# Minibinder design against a Streptomyces Imm50 family immunity protein

The target was an Imm50 family immunity protein from Streptomyces, possibly a single domain of it, and the binder was a 66-residue minibinder. All structures, gains, losses and ties described here were computed, not measured.

Target sequence: MSDSDWHRCLHSVDKLAALYSHLPALEQCKLMYVHIDEREDSVTLGFSTQAMPTNLPQEWMGTEFNTVEFYVRCSQVAELKVAGWDSTQAMHVEFSRDAQGWTRIGLGTSGSGIAFRSPSVIVTKTRSYLATAAP

Starting binder: MKRERKRQIVIFFLPDKNGEVNIKTVYLRPDLTRAEIDRTIDEVLAEADPSYANPKDADEEERERQ

Folding the sequences together gives this model.
Amino acid sequence: MSDSDWHRCLHSVDKLAALYSHLPALEQCKLMYVHIDEREDSVTLGFSTQAMPTNLPQEWMGTEFNTVEFYVRCSQVAELKVAGWDSTQAMHVEFSRDAQGWTRIGLGTSGSGIAFRSPSVIVTKTRSYLATAAP
Amino acid sequence: MKRERKRQIVIFFLPDKNGEVNIKTVYLRPDLTRAEIDRTIDEVLAEADPSYANPKDADEEERERQ
Repeated sequence: MSDSDWHRCLHSVDKLAALYSHLPALEQCKLMYVHIDEREDSVTLGFSTQAMPTNLPQEWMGTEFNTVEFYVRCSQVAELKVAGWDSTQAMHVEFSRDAQGWTRIGLGTSGSGIAFRSPSVIVTKTRSYLATAAP
Repeated sequence: MKRERKRQIVIFFLPDKNGEVNIKTVYLRPDLTRAEIDRTIDEVLAEADPSYANPKDADEEERERQ
């Protein structure tokens, strides 16, 4: 039950691992949004982190940024339960693997949150930007 | 015949200027393209943080022949 090992529960983190020798702990990441796509039976989690890359892509060299975003796409979603997502507790994210190799995703708590499982949980994209610093 | 609800739902966790998180739920029309969905998501995020308007992709891969 370690937020630093969350990436072992995913099926591909290659796009994030390209940026970081040691992937950010989940506690270093903020959940910006959850996109539930009933057409494709998918859920996408949008995360940001202020952990700075150790492996800078060419596209970002010479640019100023303080934030990295990455997107976790969960495909072939099964057992989706949505209850009370309008609580900030839904920003708490847990990943685990089940006995069949599927990833279980829990957002929030059992009474207020989102839960599902997926056989394909992949980091699909990374972006950088310069966020306006909060004082 | 199965009648499936083919909804597009985006739940945003948006910080305000006091650092508190405000939750915004957007119900998108089911006929939007992926590009339209992505644009809508970016527009909502940019309203919450105007600096978000110009994120830079790690790979310059907008459907290029790669």

The site centred on the target strand from Leu31 to Asp37, which paired with the binder's first strand. The target's Trp85 to Met91 lay along one side, while its Trp60 and Lys125 to Thr132 met a long binder loop. Each trial swapped binder residues in the reference, the leading design at that point, and was compared with it.

1. Arg5Gln + Asp49Asn was predicted to be harmless. Before and after, position 5 only grazed the target's Glu38, and position 49 its Tyr129, Ala131 and Thr132. Neither charge had formed a salt bridge with the target, which may explain why both were dispensable. The starting design remained the reference.

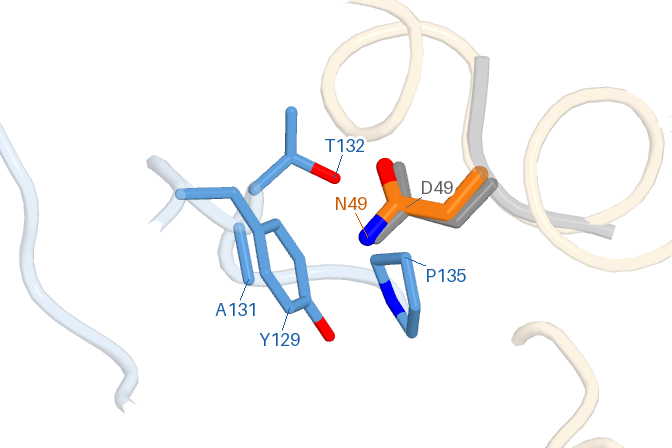
Asp49Asn near the target's Tyr129, Ala131 and Thr132, with the old side chain in gray, the new one in orange and target residues in blue. Dashes in these pictures mark polar contacts in a single prediction; the description keeps to bonds found in a majority of the models.

2. Gln8Val + Arg63Glu was predicted to bind more tightly and became the reference. Gln8 had hydrogen-bonded to the target's His35 and Asp37, whereas valine rested against its Arg39. Position 63 had no lasting target contact with either charge. Valine's preference for strands may have outweighed the lost bonds, but the charge reversal could also have contributed.

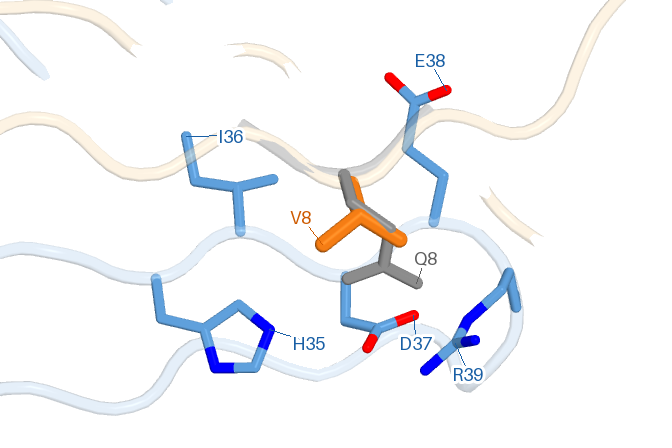
Gln8Val beside the target's His35, Asp37 and Arg39.

3. Val21Ile + Asp38Gln was predicted to be neutral and was not kept. Isoleucine leaned on the target's Met91 as valine had. Gln38, in the binder's helix, gained a hydrogen bond and packing with the target's Tyr71, and binder Asp57 shifted its packing from the target's Arg127 to Lys125. The added contacts brought no evident benefit.

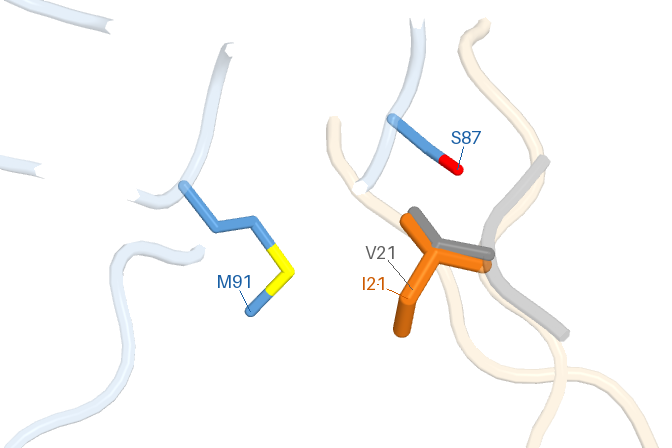
Val21Ile with the target's Ser87 and Met91.

4. Pro15Glu + Ile23Val left predicted binding about level, and the reference stood. Glu15 formed a new salt bridge with the target's Lys30. However, the shorter Val23 largely withdrew from the target's Trp85, Asp86 and Ser87, and binder Phe13 lost its contact with the target's Tyr33. Gains and losses may have cancelled.

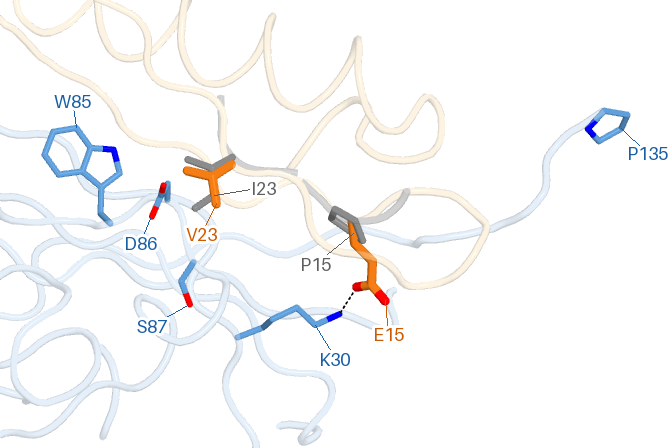
Ile23Val and Pro15Glu with the target's Lys30, Trp85, Asp86 and Ser87.

5. Ile11Glu + Asp57Tyr was predicted to be harmless but was not adopted. Glu11 preserved the backbone pairing with the target's Val34 and the contact with Trp85, adding a hydrogen bond to the Asp86 backbone. Tyr57 stayed against the target's Arg127 and hydrogen-bonded to it, while binder residues 56 and 57 lost their backbone bonds to the target's Trp60.

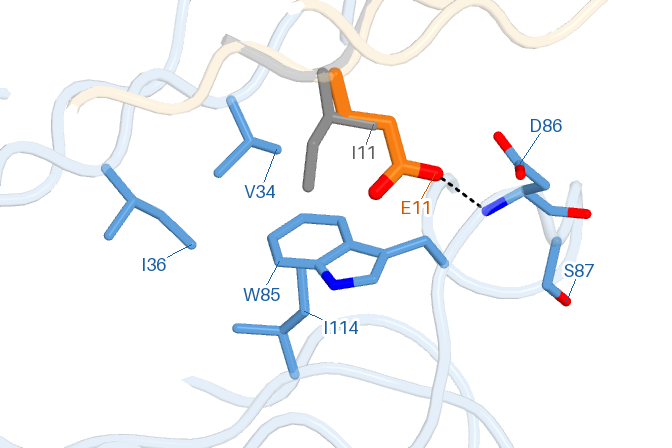
Ile11Glu among the target's Val34, Trp85 and Asp86.

6. Phe12Asn + Ala58Val was predicted to be very harmful and was discarded. Asn12 hardly reached the target's Tyr33, where phenylalanine had rested. Val58 still touched the target's Pro57 and Trp60 but lost alanine's packing and backbone bond with Thr126. Binder Val10, Phe13 and Val21 also lost contacts. Either the missing ring or crowding by the branched valine could have been responsible.

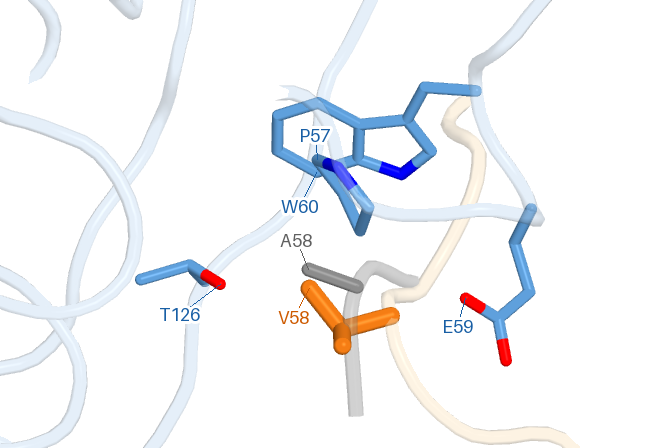
Ala58Val beside the target's Pro57, Trp60 and Thr126.

7. Phe13Trp + Ser51Trp made little predicted difference and was not kept. Trp13 retained the backbone bond to the target's Met32 and most of phenylalanine's contacts, including Leu31, Ala90 and Met91, suggesting room for a larger ring. Trp51 gave up serine's hydrogen bond to the target's Thr132 backbone and lay along Leu130 to Thr132.

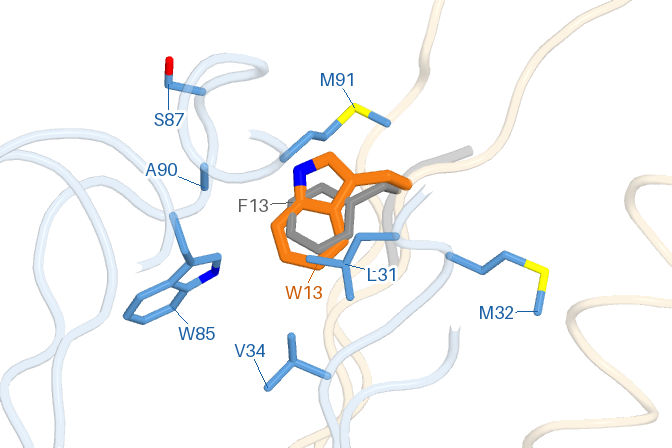
Phe13Trp among the target's Leu31, Val34, Ala90 and Met91.

8. Ser51Phe + Asp57Trp was predicted to be neutral, leaving the reference unchanged. Phe51 touched the target's Thr132 without serine's hydrogen bond. Trp57 lost the backbone bond to the target's Trp60 but spread across Tyr71 and Lys125 to Arg127. Binder Asp38 gained a salt bridge to the target's Lys125, while binder Tyr52 let go of its Glu69, so the interface seemed rearranged more than strengthened.

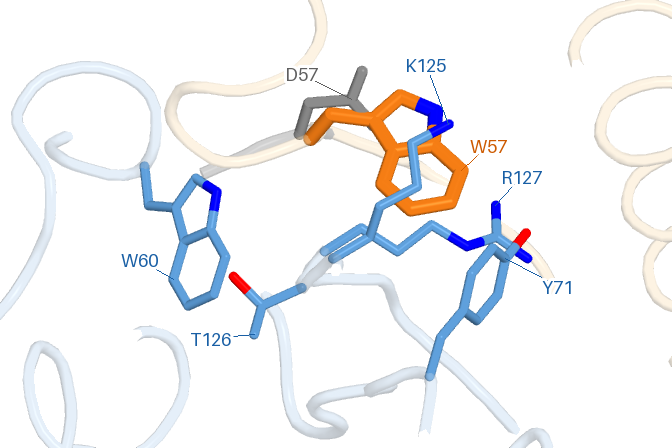
Asp57Trp with the target's Trp60, Tyr71, Lys125 and Arg127.

9. Ile11Leu + Thr25Leu was predicted to be harmless and was not carried forward. Leu11 kept the contacts with the target's Val34 and Trp85, as glutamate had, consistent with a backbone pairing that several side chains could support. Thr25 had only brushed the target's Trp85, and leucine made no lasting contact.

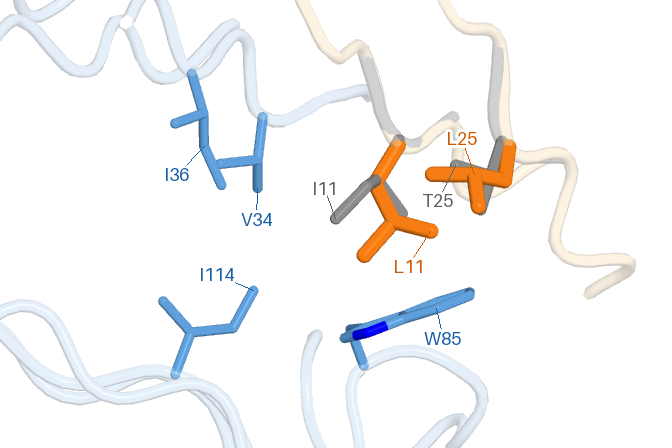
Ile11Leu and Thr25Leu with the target's Val34, Ile36 and Trp85.

10. Pro55Ala + Lys56Arg was predicted to bind about as well as the reference, which stayed. Ala55 touched the target's Tyr129 where proline had touched Arg127. Arg56 preserved lysine's backbone bonds to the target's Trp60 and Ser128, probably the essential part, and exchanged contact with Glu59 for Thr63.

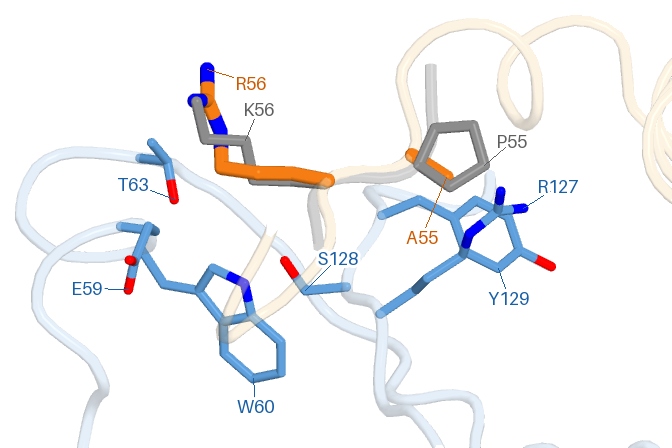
Lys56Arg and Pro55Ala near the target's Trp60, Arg127, Ser128 and Tyr129.

11. Val10Thr + Asp57Gly was predicted to be severely harmful and was dropped. Val10 had sat against the target's Tyr33 and His35, and Asp57 had engaged its Trp60 and Arg127. The variant could not be placed reliably on the target, so its contacts were unknown. A hydroxyl in a nonpolar contact or a loop loosened by glycine were both plausible causes.

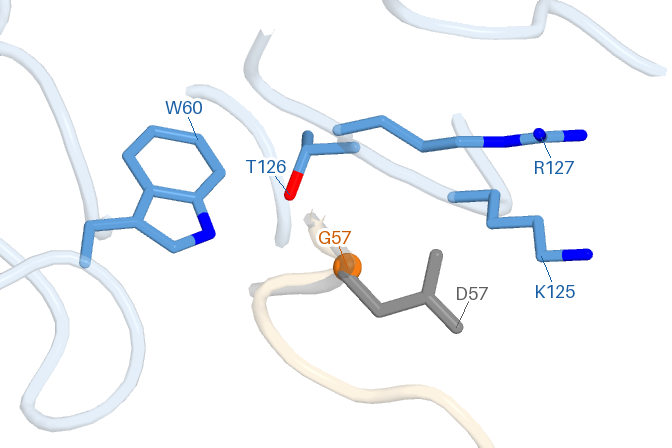
Asp57Gly with the target's Trp60, Lys125 and Arg127.

12. Phe12Glu + Asn54His was predicted to bind more weakly and was set aside. Glu12 scarcely touched the target's Tyr33, and binder Val10 again lost contact with that ring. Position 54 went from grazing the target's Ser128 and Tyr129 to no lasting contact. The resemblance to trial 6 pointed toward the loss of Phe12, without isolating it.

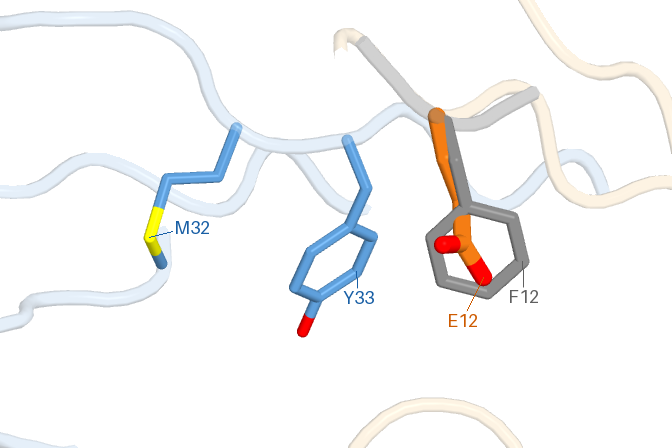
Phe12Glu beside the target's Met32 and Tyr33.

13. Arg7Lys + Asp31Thr was predicted to be harmless and did not replace the reference. Lys7 lost arginine's salt bridge with the target's Glu38 but kept the backbone bonds and packing, which presumably mattered more. Position 31 remained at the fringe of the target's Arg39.

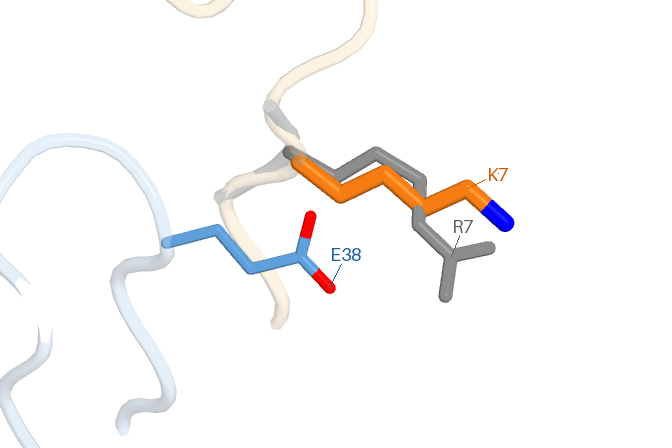
Arg7Lys next to the target's Glu38.

14. Arg5Gly + Ile23Val was predicted to be helpful and became the reference. Gly5, like arginine, only skimmed the target's Glu38. Val23 kept contact with the target's Asp86 and exchanged Trp85 and Ser87 for Thr88. Ile23Val had brought no gain alongside Pro15Glu in trial 4, so neither swap could take sole credit, and the contacts did not clearly explain the result.

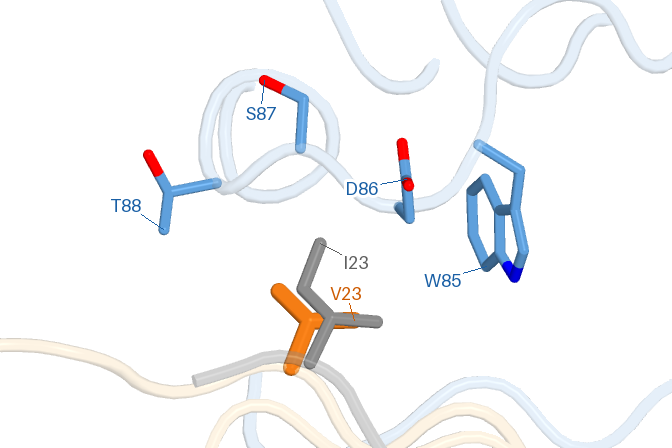
Ile23Val along the target's Trp85 to Thr88.

15. Phe12Leu + Pro55Ala was predicted to be harmful and was not kept. Leu12 still reached the target's Tyr33, and Ala55 again moved from its Arg127 to Tyr129. Since Pro55Ala had been tolerated in trial 10, suspicion fell on position 12. The asparagine, glutamate and leucine variants together suggested that Tyr33 favored an aromatic partner, with hydrophobicity alone being insufficient.

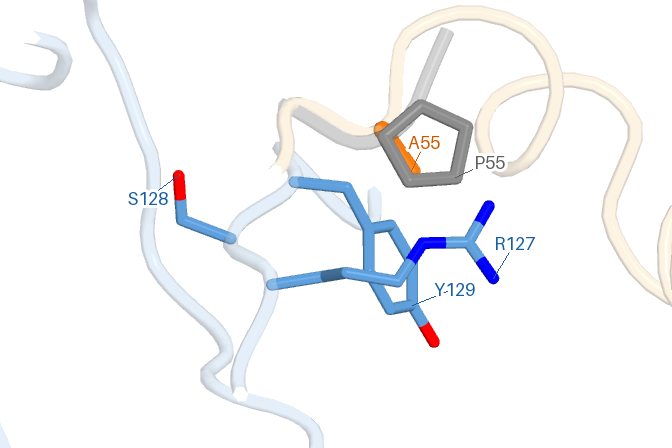
Pro55Ala beside the target's Arg127, Ser128 and Tyr129.

16. Ile9Phe + Arg34Trp was predicted to bind more weakly, so the reference stood. Phe9 kept the backbone bond to the target's Ile36 and added packing there. Trp34 lost arginine's salt bridge to the target's Glu40 and its unfavorable closeness to Arg73, instead hydrogen-bonding to Glu40 and covering His35, Asp37 and Arg73. Binder Tyr52 and Asp57 lost contacts with the target's Arg127, although Asp57 gained a salt bridge to it. A bulky ring may have suited this charged patch poorly, but Phe9 could not be excluded.

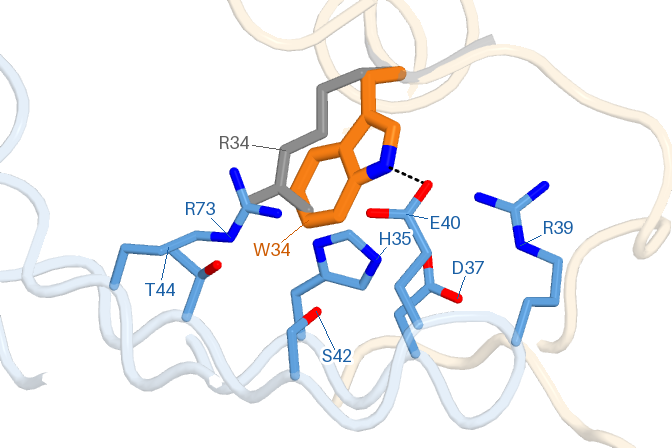
Arg34Trp among the target's His35, Asp37, Glu40 and Arg73.

17. Asp31Arg + Glu62Gln was predicted to be neutral and was not adopted. Before and after, position 31 lay just within reach of the target's Arg39, and position 62 of its Lys125. Such marginal contacts probably left charge with little influence.

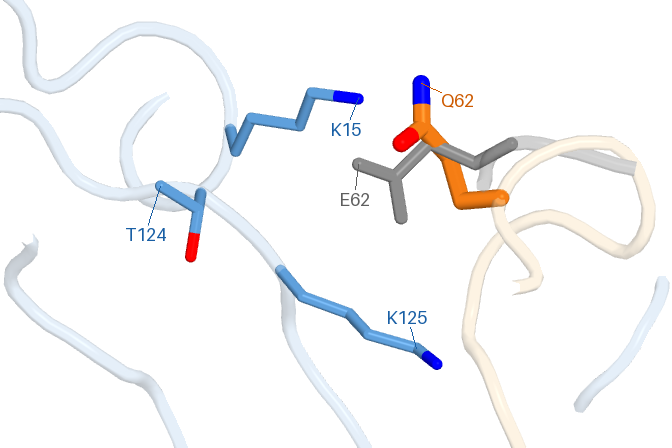
Glu62Gln near the target's Thr124 and Lys125.

The best design overall came from trial 14 and carried Arg5Gly + Gln8Val + Ile23Val + Arg63Glu. Its interface was modelled with confidence, and it was predicted to bind more tightly than the starting design.

Final binder: MKREGKRVIVIFFLPDKNGEVNVKTVYLRPDLTRAEIDRTIDEVLAEADPSYANPKDADEEEEERQ

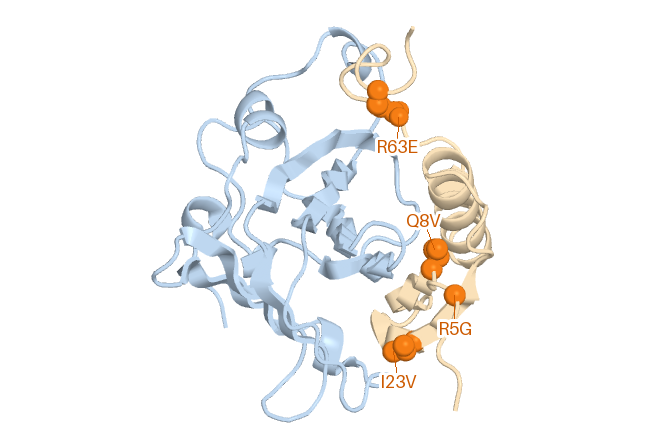
The final complex, with the target in pale blue, the binder in pale orange and side chains that differ from the start as orange spheres.

The predictions favored a binder strand paired through positions 7, 9, 11 and 13 with the backbone of the target's Glu38, Ile36, Val34 and Met32. They favored Phe12 and the nonpolar Val10 against the target's Tyr33, and a large aromatic at binder position 13 by its Ala90 and Met91. Valines at binder positions 8 and 23 belonged to the favored design, though neither was tested alone. The binder loop from Lys56 to Ala58 supplied further backbone bonds to the target's Trp60, Thr126 and Ser128, with aspartate or an aromatic accepted at position 57.

The clearest change to avoid was loss of the ring at binder position 12. Thr10, Gly57, Val58, Phe9 and Trp34 were also suspect, each having appeared only in a pair predicted to be harmful. Extra hydrogen bonds, salt bridges or bulk at the rim did not reliably improve predicted binding.